The surface we are looking at is a helix near the end of a DUF4304 domain-containing protein from an unclassified Streptomyces, together with the strand and loops beside it. A nanobody was modelled over this patch, and a script then tried mutations, always on the best design so far. Every structure and outcome here came from prediction, and no affinity was measured.

Here is the target: METTSEVFAGAVRAGIEPGLRRLGFVGSRGCFELRDPEVWRLLGIQKAGGSSSSRVRFTVNVMIMDKSVWEEARTGFSKAPARPNPNNVYGQWGRPRRIGALLPGGVDHWWEVTARTSPERLAAGVLSAVEDYALPFLRGGTP

And here is the starting nanobody: EVQLVESGGGVVQPGGSLRLSCVASRIPVVATAIAWYRQTPGNQRDWLATIAGRRLIKYADSVKGRFTVSRDNAKNTVYLQMNSLRPEDTALYYCRDDINEYWGQGTLVTVSS

This is the structural model for those sequences.
């Protein structure tokens, strides 16, 4: 019997992350980008706070940020990383979106995982949402 | 609260066709796995078909070749096209969000000569 955490980790590692790479993303550990010389085009997997041993919730965040704007913004943040975190909000900088705002209906969307969740079906739903809605935002959006 | 509402059931002759609809509220069908099941009195619900993502479409052997599942993301609807219907297809048909474990209330299909 797999635990809920093992089901989630397996779905991410075996399904979601390889699927993101097939869509053109590079990255690991839930943080991914579409490489562009001037723009950060980022995707993050965000696990909810308060997840339990029986239920894990997560969503997907995306962010578009001009690389020169990020370099300027970094001077205002102690220990800012070289690449912004798509799961953070940086005041007025960049254009963060949670995937639910991009989906039909525009309602916040979180996937829920239990020990009984099929990792294959879960990954298919996440990747369809990314391919059909998050990816067009990331490719078509401006900083 | 996810809500799923089935429609399109009715009475049809053997060999006929019906298209069932499953309209979802508060869950985008593109982001989850929607499956169809059917149930006759006194029996467990039998799985028929699943659609998840762009490429994950599966059918039970009993309906493969006769039933087709499809999805319209703009209408937030999943369809079950049922062709070459037989009297043994008579049942209450349900859609289910298999990830979030929500059931619809069902729509009745009766196949009779």
């Amino acid at each position: 019997m797999e635990t809920t955490s093992e089901v989630f980790a397996g779905a991410v590692r075996a399904g979601i992350e390889p699927g993101l790479r097939r869509l053109g993303f590079v990255g690991s550990r839930g943080c991914f980008e579409l490489r562009d010389p001037e723009v950060w085009r980022l995707l993050g997997i965000q696990k909810a706070g308060g997840s339990s041993s029986s239920r894990v919730r997560f969503t997907v965040n995306v962010m578009i940020m001009d690389k020169s704007v990020w370099e300027e913004a970094r001077t205002g943040f102690s220990k800012a990383p070289a690449r912004p975190n798509p799961n953070n909000v940086y005041g007025q900088w960049g254009r963060p979106r949670r995937i639910g705002a991009l989906l039909p209906g525009g309602v916040d969307h979180w996937w829920e995982v239990t020990a009984r969740t099929s990792p294959e079906r879960l990954a298919a739903g996440v990747l369809s949402a990314v391919e059909d809605y998050a990816l067009p935002f990331l490719r078509g959006g401006t900083p | 609260e996810v809500q799923l509402v089935e429609s399109g059931g009715g009475v049809v002759q053997p060999g006929g066709s019906l298209r069932l609809s499953c309209v979802a509220s508060r869950i985008p069908v593109v982001a989850t796995a929607i499956a169809w099941y059917r149930q006759t009195p006194g029996n467990q619900r039998d799985w028929l078909a699943t659609i998840a993502g762009r490429r994950l479409i599966k059918y039970a052997d009993s309906v493969k070749g006769r039933f087709t599942v499809s999805r319209d993301n703009a209408k937030n609807t999943v369809y079950l096209q049922m062709n070459s219907l037989r009297p043994e297809d008579t049942a209450l048909y349900y859609c289910r969000d298999d990830i979030n474990e929500y059931w619809g209330q069902g729509t009745l299909v009766t196949v009779s000569s």

Numbering runs sequentially along each chain, without an antibody scheme. At the start, the binder's CDR1 lay against the target's L103, H109, W111, S128 and Y133. CDR2 followed the target's helix from E120 to D132, and CDR3 reached its R121.

We begin in CDR3 with I99L, where the isoleucine only grazed the target's E112, R121 and L122. The predicted call: far better. Leucine settled against R121 and L122, although the binder's D98 lost its salt bridge to R121. The two side chains are the same size, so moving the branch farther from the backbone probably improved the fit. L99 was carried forward.

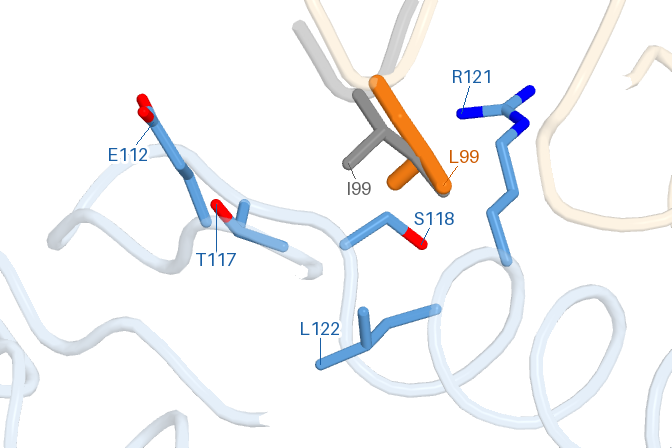
I99L beside target E112, R121 and L122, with the old side chain gray, the new one orange and target residues blue. Throughout, dashed lines are the polar contacts of just the one model drawn; the text goes by what most predictions agree on, which may be fewer bonds.

L56D changed a CDR2 leucine that rested on the target's E120 and A124. Placed in the best design so far, it left predicted binding about where it was. Aspartate made no lasting contact, which suggests that the leucine's packing contributed little. L56 stayed.

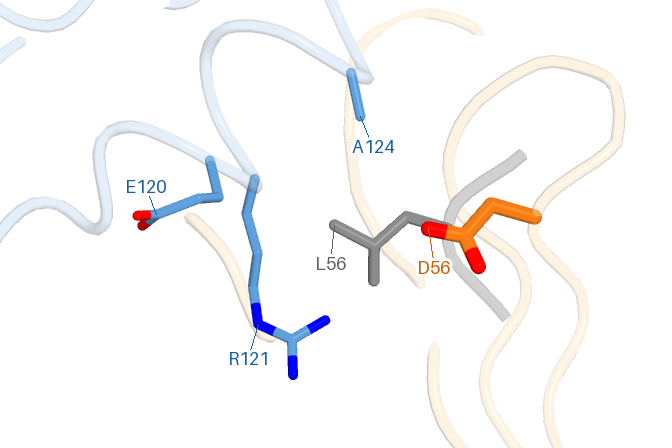
L56D beside target E120, R121 and A124.

A52K replaced a CDR2 alanine that brushed the target's R121 and A124. With it, the binder was predicted to grip far worse. The nanobody adopted a different pose, in which lysine found no steady partner. A long, positive side chain was probably hard to accommodate so near R121.

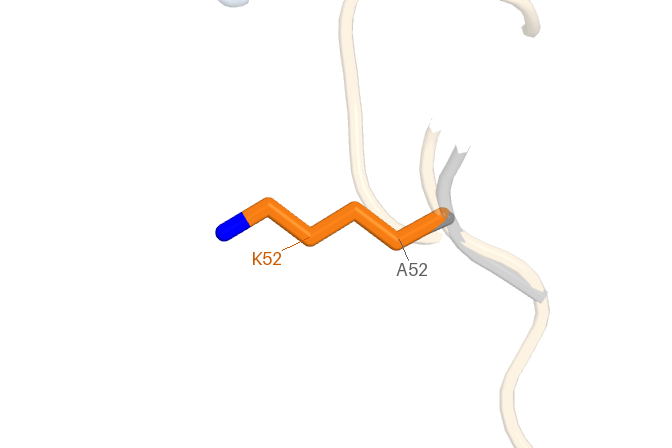
A52K, with the old binder laid onto the new pose and no target residue close enough to draw.

L99D put an acid where the binder's leucine lay against the target's R121 and L122. The computed call: far worse. Aspartate held on to neither, and the binder's A31 came away from target H109. An arginine nearby does not guarantee a salt bridge, and this site seemed to need nonpolar packing.

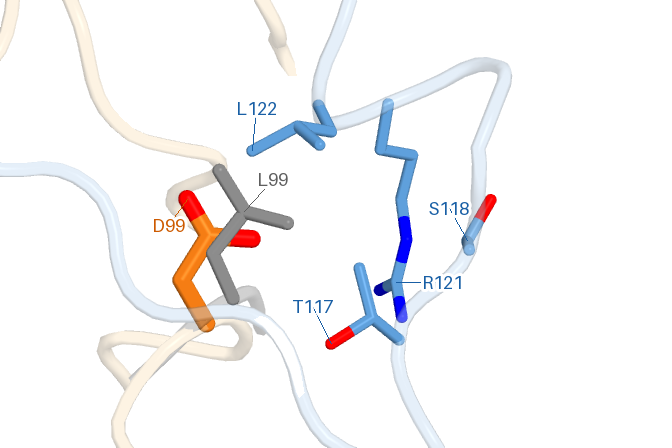
L99D beside target T117, R121 and L122.

The next variant combined G53H, R54M and D98G. The binder's G53 had skimmed target A124, G125 and S128, R54 had formed salt bridges with target E131 and D132, and D98 had lightly touched target R121. Together, the mutations shifted predicted binding very unfavorably. No reliable pose emerged, so crowding at the helix and lost charge pairing are only possible explanations.

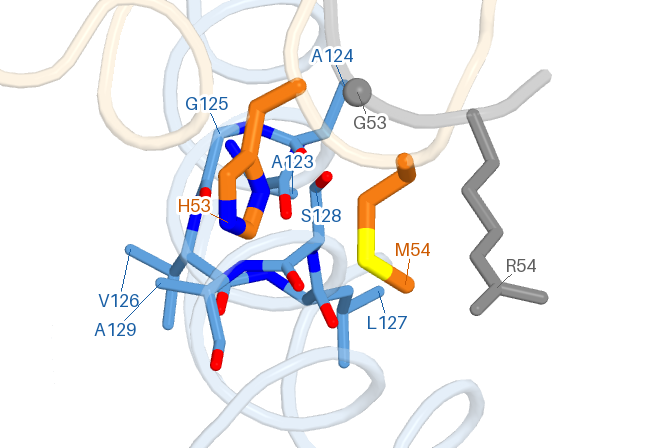
R54M and G53H, laid onto the earlier design's pose, near target A124, G125 and S128.

Then came T32S, R54A and R55N. The binder's T32 had grazed target G125, while both arginines had paired with target E131, and R54 also with D132. With these mutations, the modelled grip was far worse. Serine still grazed G125, alanine just reached target S128, and asparagine had no steady contact, though binder D98 regained its bridge to R121. Losing both partners of the acidic patch was a plausible cause, but no mutation was isolated.

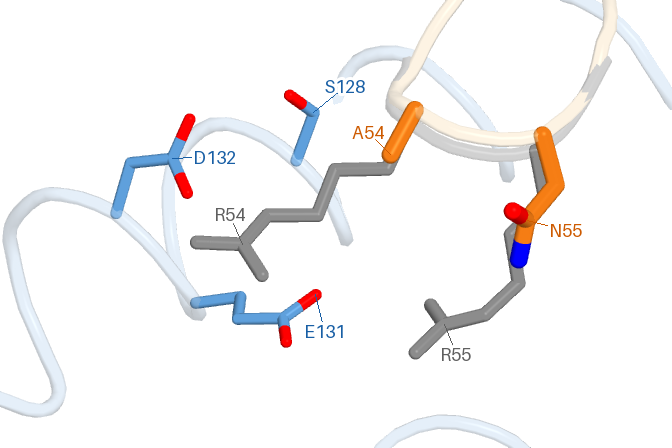
R54A and R55N beside target S128, E131 and D132.

L99M again changed the binder's leucine that lay on target R121 and L122. The predicted call: worse. Methionine kept only the packing on L122, and the return of the binder's D98 salt bridge did not compensate. Being hydrophobic was apparently not enough without a shape that also covered R121.

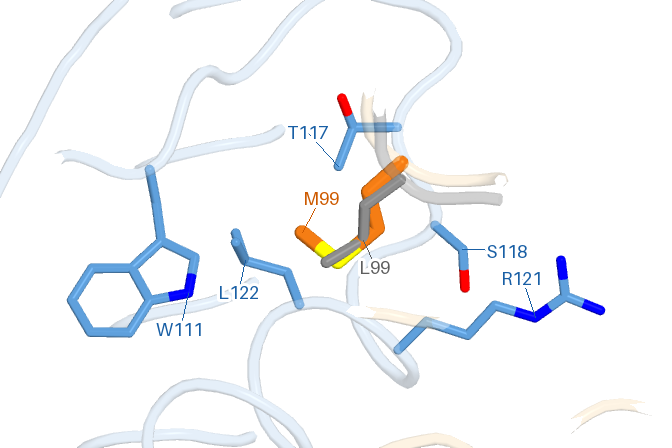
L99M among target W111, R121 and L122.

A52L enlarged the binder's alanine that sat lightly against target R121 and A124. In the best design so far, it shifted computed binding unfavorably. Leucine did pack on both residues, and binder R54 gained packing on target D132, but binder L56 lost its contact with E120. The extra bulk may have nudged CDR2 out of its preferred fit.

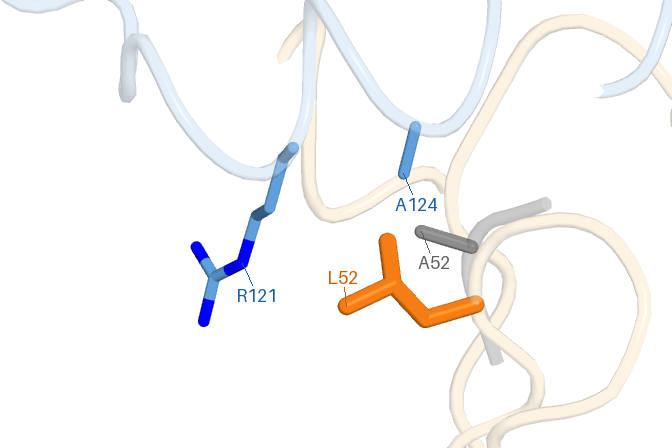
A52L beside target R121 and A124.

A33Q, T50Y and G53K arrived together. The binder's A33 had rested on target R121, T50 had brushed it, and G53 had skimmed target A124, G125 and S128. This binder was expected to grip far worse, and it could not be placed with confidence. All three residues grew, so crowding seems likely, though we cannot say where.

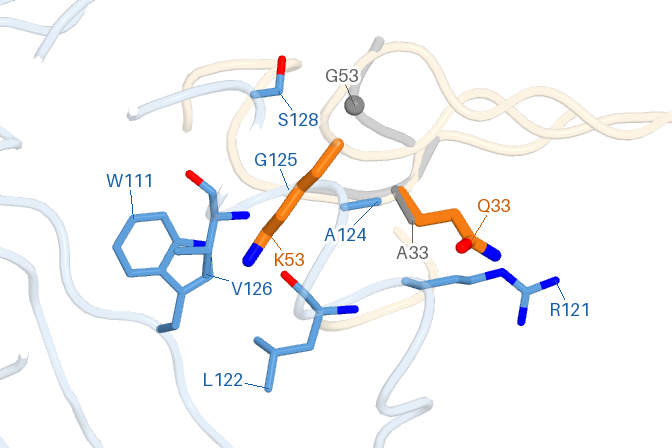
G53K and A33Q, laid onto the earlier design's pose, near target W111, R121, A124 and G125.

In CDR1, T32K replaced the threonine that grazed target G125. The modelled call: worse. Lysine made only glancing contacts with the target's H109, W110 and G125, while binder D98 recovered its bridge to R121. These contacts do not clearly explain the loss.

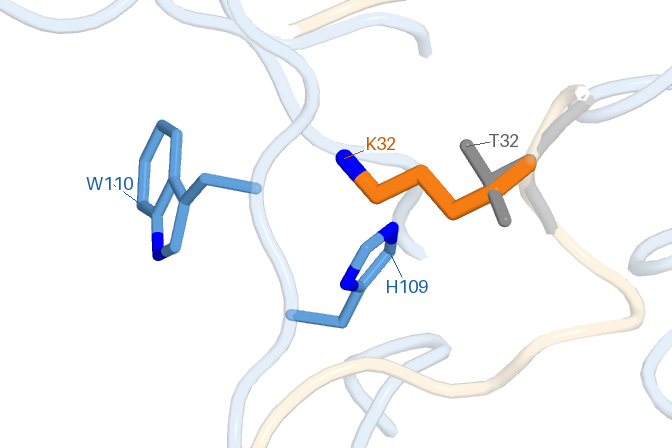
T32K beside target H109 and W110.

Another variant carried A31L, R55Q and L56R. The binder's A31 had packed against target H109 and W111, with a backbone hydrogen bond to W111. R55 had paired with target E131, and L56 had lain on target E120 and A124. The combination moved predicted binding sharply downward and left no trustworthy pose. Leucine may have disrupted the close backbone approach at position 31, but the other mutations could also have mattered.

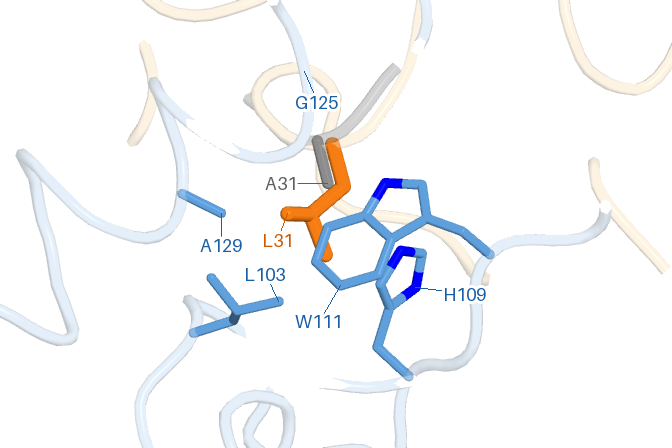
A31L, laid onto the earlier design's pose, near target L103, H109 and W111.

Now consider T32S, K58D and L99F. The binder's T32 had brushed target G125, K58 had formed a salt bridge with target E120, and L99 had covered target R121 and L122. With these mutations, the binder was predicted to grip better. Serine behaved much as threonine had, aspartate paired with R121, and phenylalanine kept leucine's contacts while reaching target W111 and T117. Binder A31 lost its packing on H109. The broader aromatic surface and the new charge pair could each have helped, but they were not tested separately. All three mutations were carried forward.

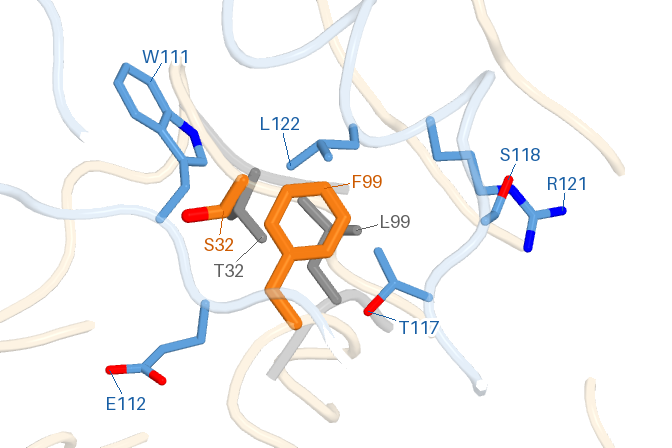
L99F and T32S, with target W111, T117, R121 and L122.

G53S gave a side chain to the binder's glycine that skimmed target A124, G125 and S128. The computed call: no real difference. Serine packed on A124. Elsewhere, binder A31 regained target H109 and R55 bridged to target E131, while R54 lost its packing there. These changes may have balanced out, and G53 stayed.

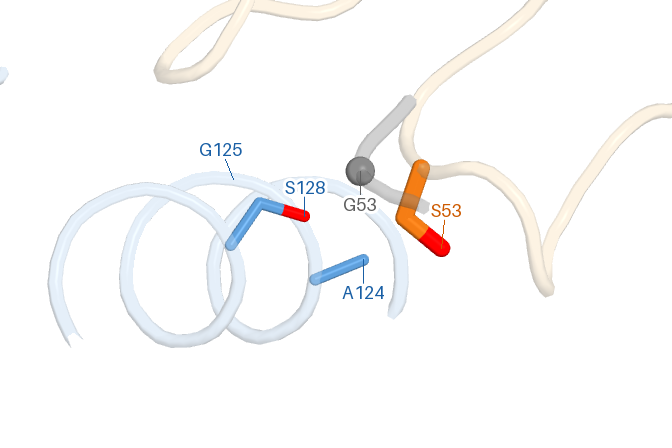
G53S beside target A124, G125 and S128.

G53F put a ring on that same glycine, next to target A124, G125 and S128. Placed in the best design so far, it made predicted binding far weaker. There was no dependable pose to inspect, but the ring probably lacked room against the helix.

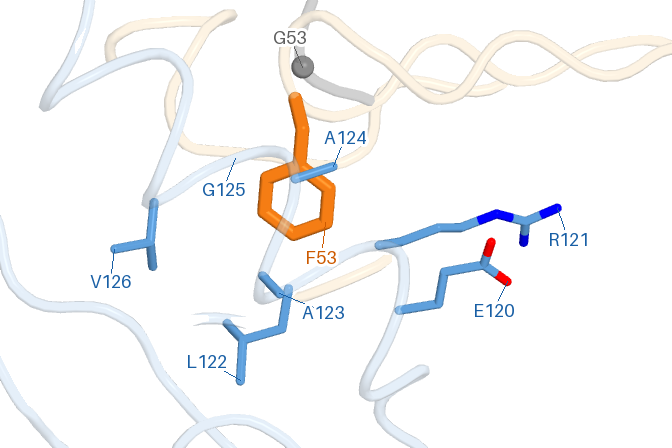
G53F, laid onto the earlier design's pose, near target R121, A124 and G125.

R54N replaced the binder's arginine that formed salt bridges with target E131 and D132, packed on S128 and E131, and made a backbone hydrogen bond to S128. With asparagine, the modelled grip was better. It kept both interactions with S128 and hydrogen-bonded to both acids, while binder R55 gained a salt bridge to E131. A shorter polar residue apparently satisfied this patch and let its neighbor supply the charge. N54 was carried forward.

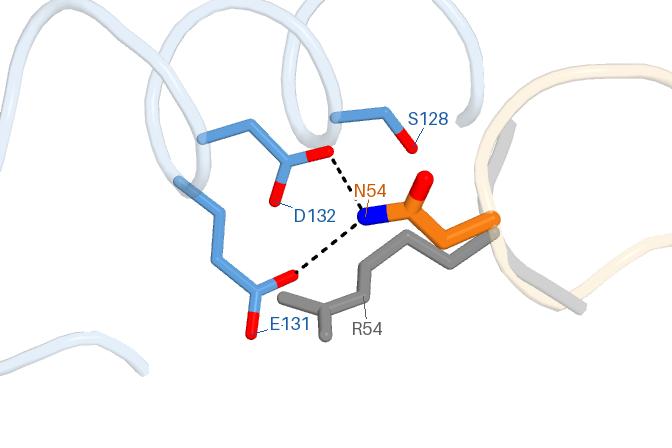
R54N beside target S128, E131 and D132.

G53A added just a methyl group where the binder's glycine lightly met target A124, G125 and S128. The predicted call: far worse. No convincing pose was found. Size alone cannot explain this, because serine had been tolerated. That was before N54 arrived, so the loop may have become more dependent on glycine, or serine's hydroxyl may have mattered.

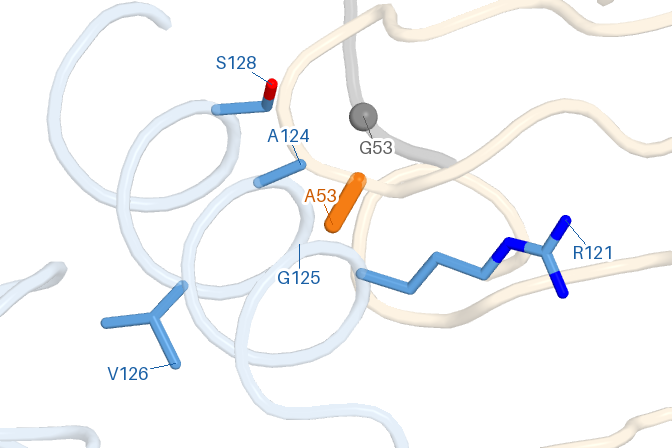
G53A, laid onto the earlier design's pose, near target A124, G125 and S128.

T50Y, D58E and E101S were tried as a set. The binder's T50 had packed against target R121, D58 had paired with that arginine, and E101 with target R116. The set shifted computed binding very unfavorably. Tyrosine still lay on R121, but both salt bridges disappeared and binder F99 left target W111. Binder A31 regained H109 and D98 regained R121, without rescuing the design. The lost charge pairs and aromatic contact probably contributed, though no single mutation can be blamed.

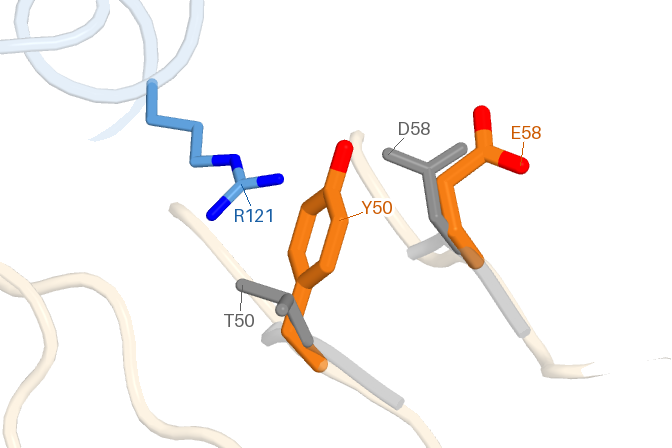
T50Y and D58E beside target R121.

V30Y changed the CDR1 valine that nestled against target S128 and Y133. With tyrosine, the binder was expected to grip far worse. Its placement became uncertain, perhaps because a space suited to valine could not hold a large ring.

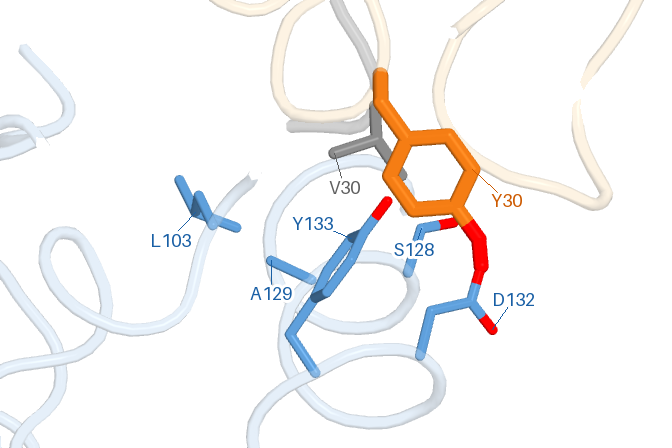
V30Y near target L103, S128, D132 and Y133.

The best design overall was therefore the one produced by R54N. It differed from the start by T32S, R54N, K58D and I99F, and it was predicted to bind far better, with a confidently modelled interface.

Here is its sequence: EVQLVESGGGVVQPGGSLRLSCVASRIPVVASAIAWYRQTPGNQRDWLATIAGNRLIDYADSVKGRFTVSRDNAKNTVYLQMNSLRPEDTALYYCRDDFNEYWGQGTLVTVSS

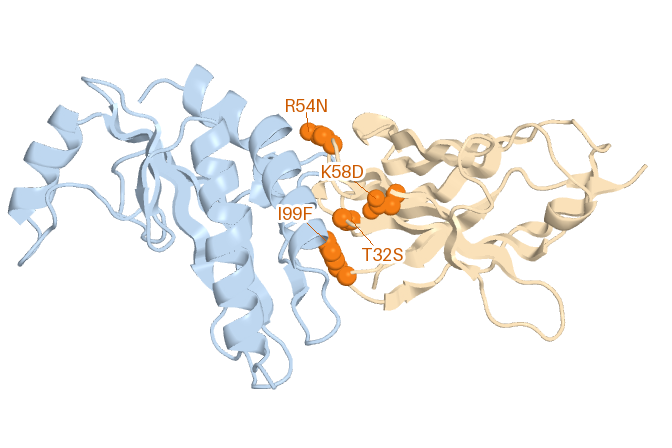
The whole final complex, with the target pale blue, the binder pale orange and the side chains that differ from the start as orange spheres.

So what did this target want from a binder? The predictions favored a well-shaped hydrophobic residue at binder position 99, covering target R121 and L122. Leucine beat isoleucine, methionine and aspartate, and phenylalanine, as part of a combination, extended that packing to W111 and T117. In the best design, the binder's A33, T50, A52 and L56 also surrounded R121, with D58 supplying an opposite charge, while binder E101 paired with target R116. At the target's acidic E131 and D132, the predictions favored a compact hydrogen-bonding residue, N54, beside a positive one, R55. In CDR1, compact P28, V30 and A31 covered the target's L103, H109, W111 and Y133.

The predictions argued against an acid at binder position 99, against lysine at 32, and against bulk at 30, 52 and 53, where the nanobody lay close to the helix. Glycine was the safest choice at 53, although serine was tolerated in an earlier design. Combinations that stripped away several salt bridges also fared badly, yet the D98 bridge to target R121 appeared dispensable, so a charge pair was best judged by how the interface fitted around it.